Engineer: What is the target, and where does the binder sit?

Analyst: The target is an antitoxin from Methanothrix, or possibly one domain of it. The site is a largely helical, acidic surface with some exposed nonpolar side chains and an adjoining loop. All structures and binding effects here come from computation rather than measurement.

Engineer: The binder is an antibody Fv, numbered sequentially along each chain.

The target sequence is: MYEQIVQAVDKMKKGSPGYEGISAILNRYARGEIDLDEAYYDLLEAELIAMPKRCGMSAKRPVTAEDELRLKEKIHEKIKEDLH

The starting design is: VH: EVQLLESGGGLVQPGGSLRLSCAASGFTYDVYADSWVRQAPGKGLEWVSSIRSDIGKTYYADSVKGRFTISRDNSKNTLYLQMNSLRAEDTAVYYCARGNIGGPSGGPGLHVWGQGTTVTVSS VL: QAVLTQPASLSASPGASASLTCTLRSGLNVGDYTIYWYQQKPGSPPQYLLRYRSDSYKQQGSGVPSRFSGSKDASANAGILLISGLQSEDEADYYCMIRHSGRLVFGGGTKLTVL

Predicted starting complex, target first:
Amino acid sequence: MYEQIVQAVDKMKKGSPGYEGISAILNRYARGEIDLDEAYYDLLEAELIAMPKRCGMSAKRPVTAEDELRLKEKIHEKIKEDLH
Amino acid sequence: EVQLLESGGGLVQPGGSLRLSCAASGFTYDVYADSWVRQAPGKGLEWVSSIRSDIGKTYYADSVKGRFTISRDNSKNTLYLQMNSLRAEDTAVYYCARGNIGGPSGGPGLHVWGQGTTVTVSS
Amino acid sequence: QAVLTQPASLSASPGASASLTCTLRSGLNVGDYTIYWYQQKPGSPPQYLLRYRSDSYKQQGSGVPSRFSGSKDASANAGILLISGLQSEDEADYYCMIRHSGRLVFGGGTKLTVL
């Protein structure tokens, strides 16, 4: 989940297919309108990120508030870059 | 294809408890969300609770929060709903449903439904 | 105010089309949501029909006839289920659903009668 969203931010490129969809969902997340799980499901439902194909039940650590802060900063930086 | 079968419904007095089970069989992806959805006699669908298979995060409707507990036993491929402090307004058919998140046409929607189990809360 | 509003009933003739609406409450924008649709016949569980976010991001349920389709009316803030070429077997209750604030929310349902 967290890693797939980080990859989506890294691959986000203005003018590419799905850019508007990805940036709209992630911007709502960054503004606190939706939580991380809702952003993940919205991206999956819109087919803006790939569905997981392998076993996803490996013991993953919980996503922390610090992780989310770093992710929100990353989103803001990416959207700011694309305005230029 | 996954198949879902509920059990554990019955007649119970107000304030009582019941535990519903939903046995899953057949092919399933590793990432899915399981939900309980209920339908009172002559009424519409009401979502009750969900659990994610990958992280175990649980979600509850306000009407059941603090009284109901959703859980899974992955070794038995079985979903549970523990219902405590039951009220007359909990009377409904309870469905389990699965959103197959993994796979080619997946997503968190409720793609597969069981046949339902009836819970009646009455004196 | 309900999150999703559906008309309680709708009637249409065999061979005609029916347009079933699912209106989001004010403050929500239909453009932000994937709308899920379910059919329920008397005595049976609901069955998944389709989901619609946009023409590029939609999915038909397995075995669901192509005469069922989804769309949105942005000016009405509504999801739309269109059933063309109505058949008597299409007489059922129809529910829309969205994920909202970590919860699944159903509309009140529409009883479609085919006369």

We begin with heavy-chain p.Asp54Ser, in CDR-H2. What happens?

Analyst: Asp54 has no stable contact with the target, yet predicted binding is weaker after the change. The design cannot be placed reliably on the target. The contacts do not explain this, though the aspartate may support its loop's shape.

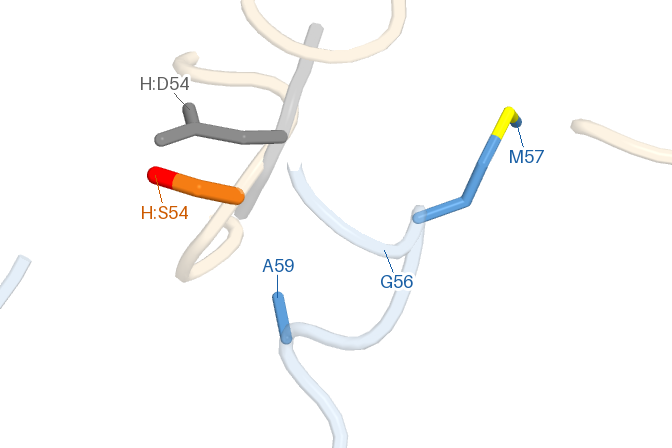
Heavy-chain p.Asp54Ser is shown with the old side chain gray, the new one orange, and target Gly56, Met57 and Ala59 blue. Here and below, any dashes link polar atoms that lie close in one sampled model; the description keeps to bonds found in a majority of the models.

Engineer: What about heavy-chain p.Lys57Arg, in the same loop?

Analyst: Lys57 forms salt bridges with target Asp35 and Asp37. Predicted affinity holds about level. Arginine keeps those bridges, while heavy-chain Tyr59 loses its hydrogen bond to target Asp37. Either positive side chain seems to suit this acidic spot, and the parent sequence keeps lysine.

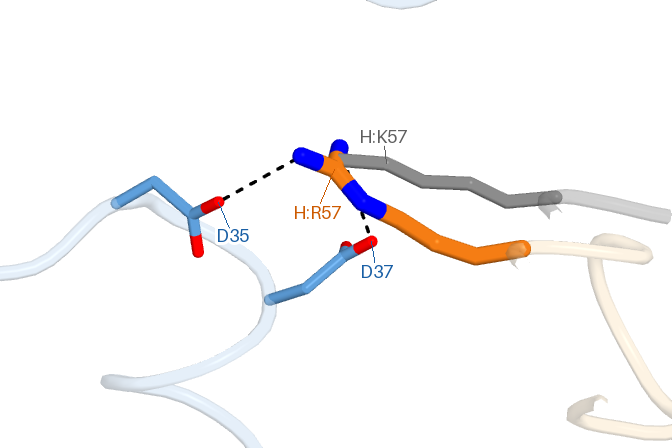
Heavy-chain p.Lys57Arg is shown with target Asp35 and Asp37.

Engineer: How does heavy-chain p.Asp54Leu / light-chain p.Arg51Lys fare?

Analyst: Asp54 has no lasting partner on the target, while Arg51, a framework residue, pairs with target Glu47. The modelled interface deteriorates, and no dependable binding position emerges. Replacing Asp54 is a plausible cause, given the serine result, but this design cannot separate the changes.

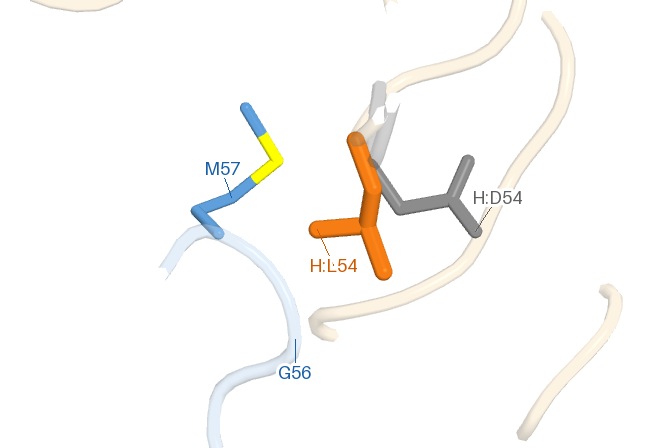
Heavy-chain p.Asp54Leu is overlaid on the parent sequence's pose, with target Gly56 and Met57.

Engineer: And heavy-chain p.His111Asn, in CDR-H3?

Analyst: His111 does not consistently reach the target. Predicted binding is essentially unchanged. Asparagine finds no partner either, which probably explains the indifference, and the starting design remains the parent sequence.

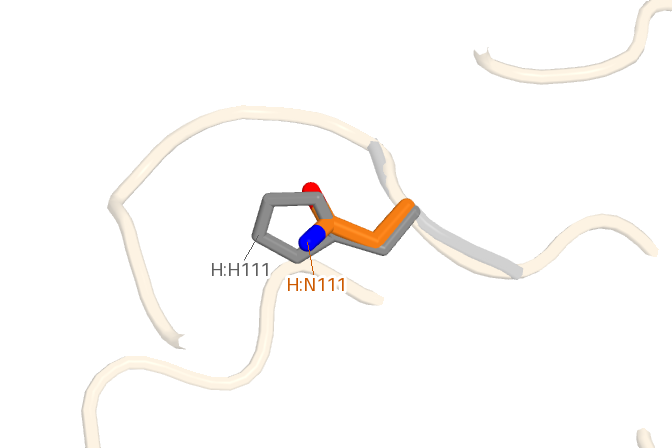
Heavy-chain p.His111Asn is shown with the old binder overlaid on the new pose and no target residue close enough to draw.

Engineer: What comes of light-chain p.Arg51Pro / p.Ser101Gly?

Analyst: Arg51 makes the salt bridge to target Glu47, and Ser101, in CDR-L3, hydrogen-bonds through its backbone to target Glu38. Predicted affinity stays about the same. The bridge disappears, glycine only grazes Glu38, and the binder shifts. Heavy-chain Arg52 and Ile55 settle against target Asp37, while heavy-chain Val31, Arg52 and Lys57 lose close contact with target Pro52, Tyr40 and Asp37, respectively. Gains may offset losses. Neither change is kept.

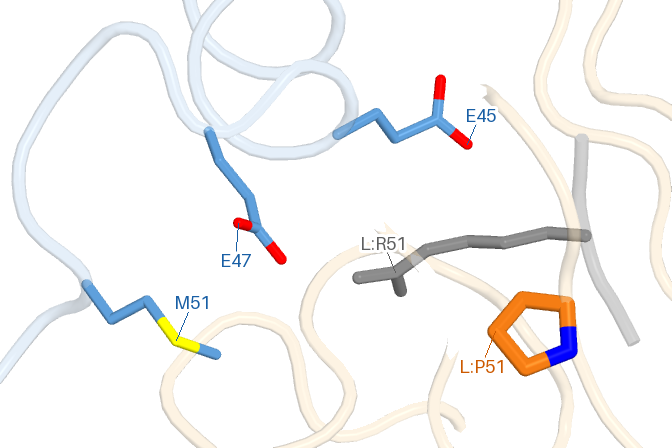
Light-chain p.Arg51Pro is shown with target Glu45, Glu47 and Met51.

Engineer: What about light-chain p.Tyr57Val, in CDR-L2?

Analyst: Tyr57 lies against target Ala46, Glu47 and Leu48. The modelled interface improves, and this design becomes the parent sequence. Valine still meets Ala46 and Glu47. Elsewhere, heavy-chain Ile55 reaches target Asp37 and light-chain Arg99 gains a salt bridge to target Glu38, though heavy-chain Arg52 loses its hydrogen bond to target Tyr41. A smaller nonpolar side chain may let the other loops seat better.

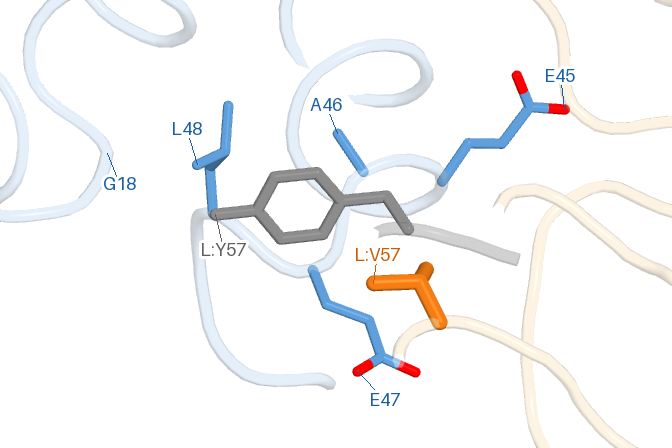
Light-chain p.Tyr57Val is shown with target Gly18, Glu45, Ala46, Glu47 and Leu48.

Engineer: How does heavy-chain p.Asp30Val, in CDR-H1, compare with that?

Analyst: In this parent sequence, Asp30 rests against target Cys55 and Gly56. The design is expected to bind about as well, and is not adopted. Valine meets target Arg54 and Cys55, while heavy-chain Ile55 leaves target Asp37. Contact with this target loop apparently does not require a negative charge.

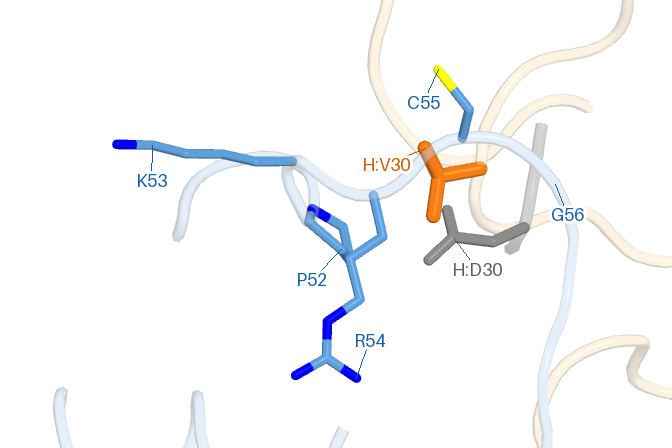
Heavy-chain p.Asp30Val is shown with target Pro52 through Gly56, the old binder overlaid on the new pose.

Engineer: And heavy-chain p.Pro108Leu, in CDR-H3?

Analyst: Pro108 sits against target Tyr41 and Glu45. Predicted affinity hardly moves, so proline stays. Leucine retains only the Tyr41 contact, and light-chain Val57 loses target Ala46. The larger aliphatic side chain seems to cover no useful new surface.

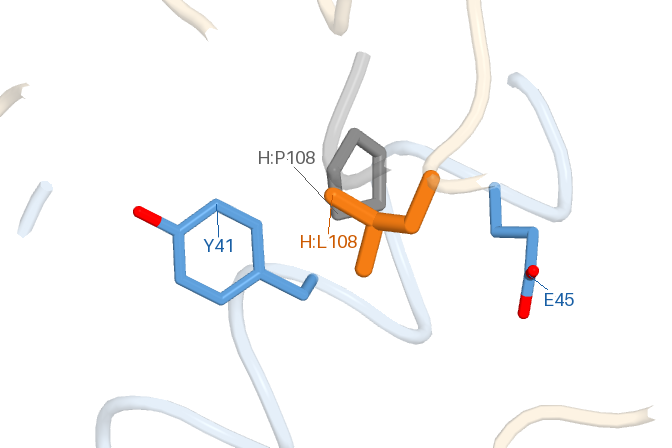
Heavy-chain p.Pro108Leu is shown with target Tyr41 and Glu45.

Engineer: What does heavy-chain p.Gly103Gln do in that loop?

Analyst: Gly103 only brushes target Met51 and Pro52. The modelled interface is about as good as before. Glutamine merely skims Met51, so its added length probably buries little, although heavy-chain Arg52 regains its hydrogen bond to target Tyr41. The parent sequence stands.

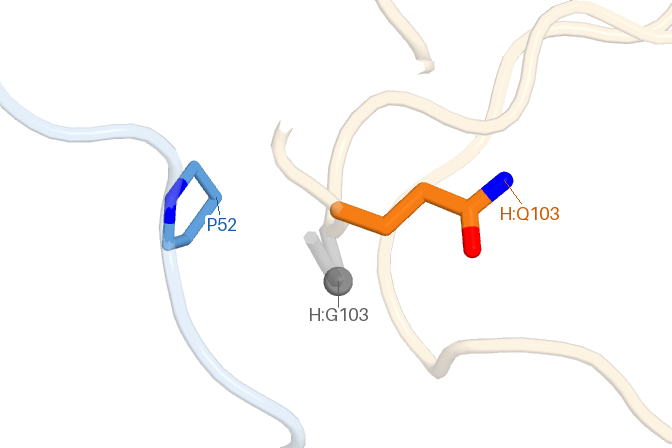
Heavy-chain p.Gly103Gln is shown with target Pro52.

Engineer: What about heavy-chain p.Asp30Gln?

Analyst: This again replaces the aspartate beside target Cys55 and Gly56. Predicted binding is similar, and the change is set aside. Glutamine keeps the Cys55 contact. With acidic, nonpolar and neutral polar residues faring alike, the position looks tolerant.

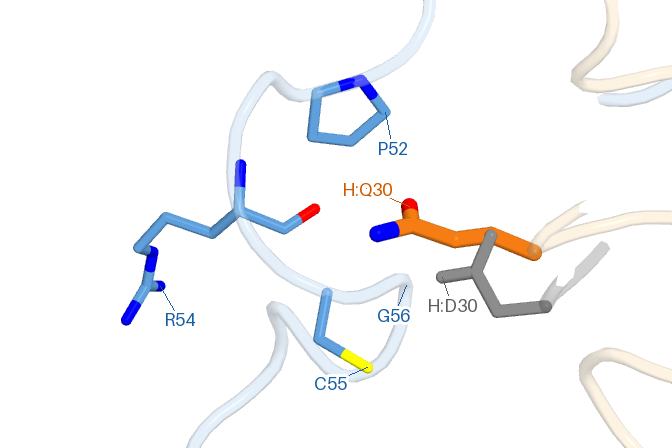
Heavy-chain p.Asp30Gln is shown with target Pro52, Arg54, Cys55 and Gly56, the old binder overlaid on the new pose.

Engineer: How does heavy-chain p.Ile55Leu / light-chain p.Val57Glu fare?

Analyst: Ile55, in CDR-H2, leans on target Asp37, and Val57 on target Ala46 and Glu47. Predicted affinity falls sharply, and both changes are dropped. No reliable arrangement of the complex emerges. Glutamate beside target Glu47 could be repelled by the acidic surface, but the leucine's different branching may also contribute.

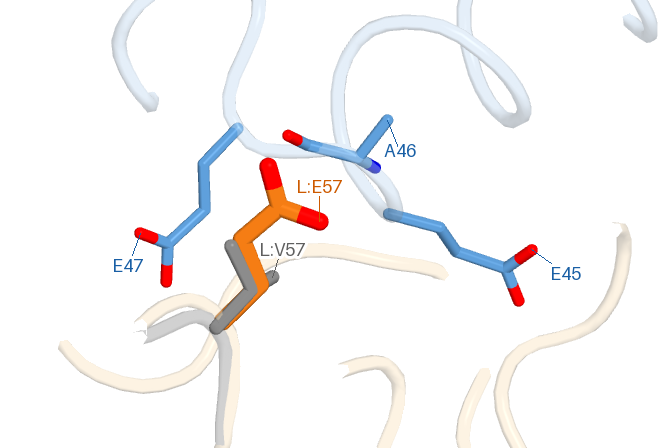
Light-chain p.Val57Glu is overlaid on the parent sequence's pose, with target Glu45, Ala46 and Glu47.

Engineer: And heavy-chain p.Tyr29Gln / p.Gly106Ser?

Analyst: Tyr29, in CDR-H1, has no regular target contact, and Gly106, in CDR-H3, lightly touches target Met51. There is no clear difference in predicted binding. Gln29 stays unengaged and Ser106 just reaches target Leu44, suggesting that both are peripheral. Heavy-chain Arg52 gains a hydrogen bond to target Tyr41, while heavy-chain Ile55 loses target Asp37. Neither change carries forward.

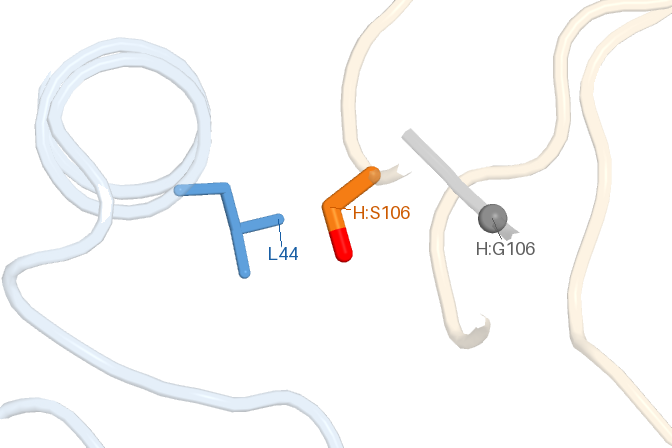
Heavy-chain p.Gly106Ser is shown with target Leu44.

Engineer: What comes of light-chain p.Lys58Ser, in CDR-L2?

Analyst: Lys58 makes glancing contact with target Glu47. Predicted affinity remains much the same, so the parent sequence stands. Serine touches Glu47 just as lightly, and heavy-chain Asp30 loses target Cys55. With no salt bridge, the lysine's charge probably contributes little.

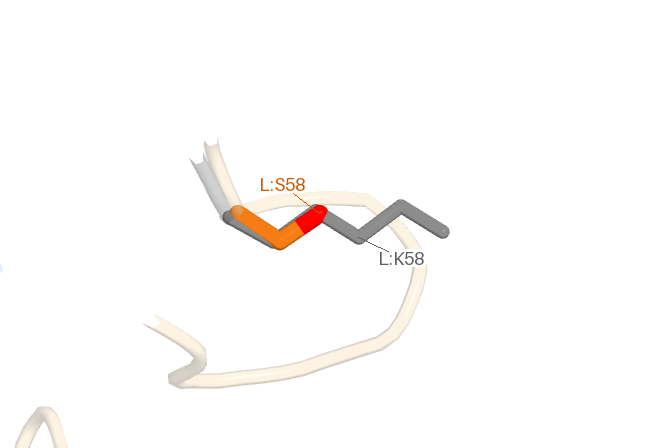
Light-chain p.Lys58Ser is shown with no target residue close enough to draw.

Engineer: What about heavy-chain p.Arg52Tyr, in CDR-H2?

Analyst: Here Arg52 forms salt bridges with target Asp37 and Glu38 and lies against Asp37 and Tyr41. The design is expected to be a stronger binder, and becomes the parent sequence. Tyrosine keeps only the Tyr41 contact. Light-chain Arg99 presses against target Asp42 but loses its bridge to Glu38, while heavy-chain Asp30 and light-chain Val57 lose target Cys55 and Ala46, respectively. The contacts alone do not explain the gain. Perhaps an aromatic ring suits target Tyr41 and costs less to remove from water than a charged group.

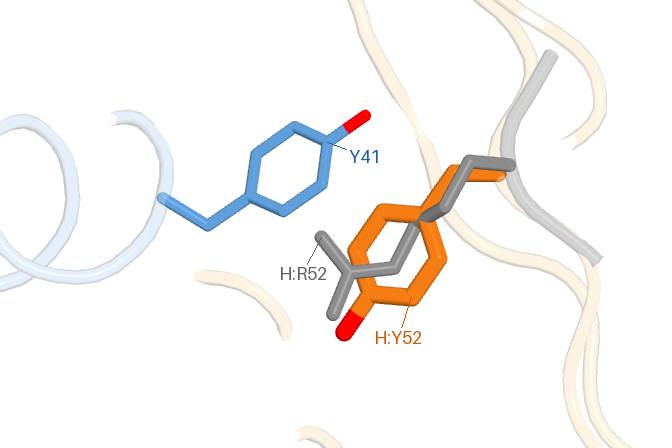
Heavy-chain p.Arg52Tyr is shown with target Tyr41, the old binder overlaid on the new pose.

Engineer: How does heavy-chain p.Val31Tyr / p.Pro108Phe fare?

Analyst: Val31, in CDR-H1, now scarcely reaches target Met51 and Pro52, and Pro108 rests on target Glu45. Predicted binding is stronger, and both changes are kept. Tyr31 lies against target Leu44 and Met51, while Phe108 spans target Tyr41, Leu44 and Glu45. Heavy-chain Asp30 regains target Cys55 and light-chain Arg99 closes against target Glu45, though heavy-chain Ile55 and Ile101 lose target Asp37 and Tyr41, respectively. The rings probably cover the nonpolar patch more fully, but neither can be credited alone.

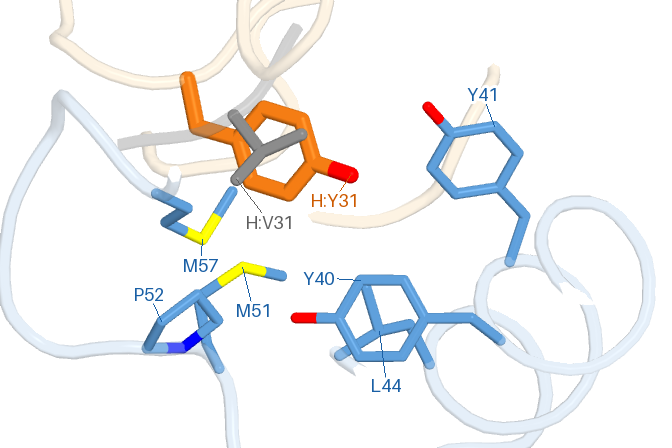
Heavy-chain p.Val31Tyr is shown with target Tyr40, Tyr41, Leu44, Met51, Pro52 and Met57.

Engineer: Which design is best overall?

Analyst: The one combining heavy-chain p.Val31Tyr / p.Arg52Tyr / p.Pro108Phe with light-chain p.Tyr57Val. Its predicted binding is far stronger than the starting design's, with moderate confidence in the modelled interface.

Its sequence is: VH: EVQLLESGGGLVQPGGSLRLSCAASGFTYDYYADSWVRQAPGKGLEWVSSIYSDIGKTYYADSVKGRFTISRDNSKNTLYLQMNSLRAEDTAVYYCARGNIGGPSGGFGLHVWGQGTTVTVSS VL: QAVLTQPASLSASPGASASLTCTLRSGLNVGDYTIYWYQQKPGSPPQYLLRYRSDSVKQQGSGVPSRFSGSKDASANAGILLISGLQSEDEADYYCMIRHSGRLVFGGGTKLTVL

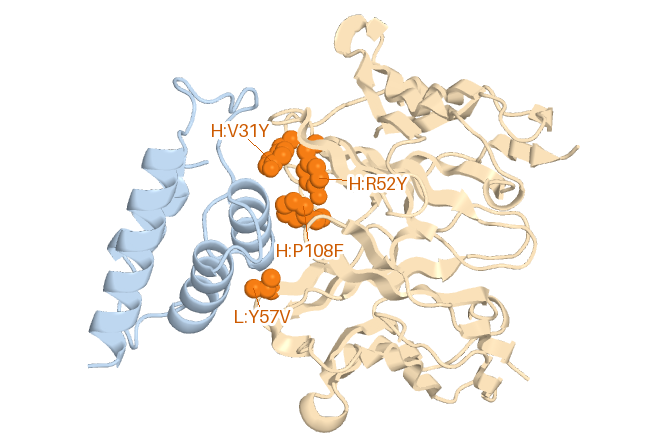
The whole final complex is shown with the target pale blue, the binder pale orange, and side chains that differ from the start as orange spheres.

Engineer: So what does this target want from a binder?

Analyst: The predictions favor aromatic side chains over target Tyr41, Leu44 and Met51, supplied by heavy-chain Tyr52 and the pair Tyr31 and Phe108. Leucine alone at heavy-chain position 108 brings no gain.

Around that patch, they favor positive or hydrogen-bonding partners for the acids. Heavy-chain Lys57 bridges to target Asp35 and Asp37, and arginine serves similarly. Light-chain Arg99 bridges to target Asp42 and Glu45, and light-chain Tyr36 hydrogen-bonds to Glu45, though no change tests either residue. Not every salt bridge appears essential, since tyrosine outperforms arginine at heavy-chain position 52.

At light-chain position 57, the predictions favor small, nonpolar valine and caution against a negative charge beside target Glu47, although that warning comes from a paired change. They also argue against replacing heavy-chain Asp54: it hydrogen-bonds to target Tyr41 in the final model, and both designs lacking it have weaker predicted binding.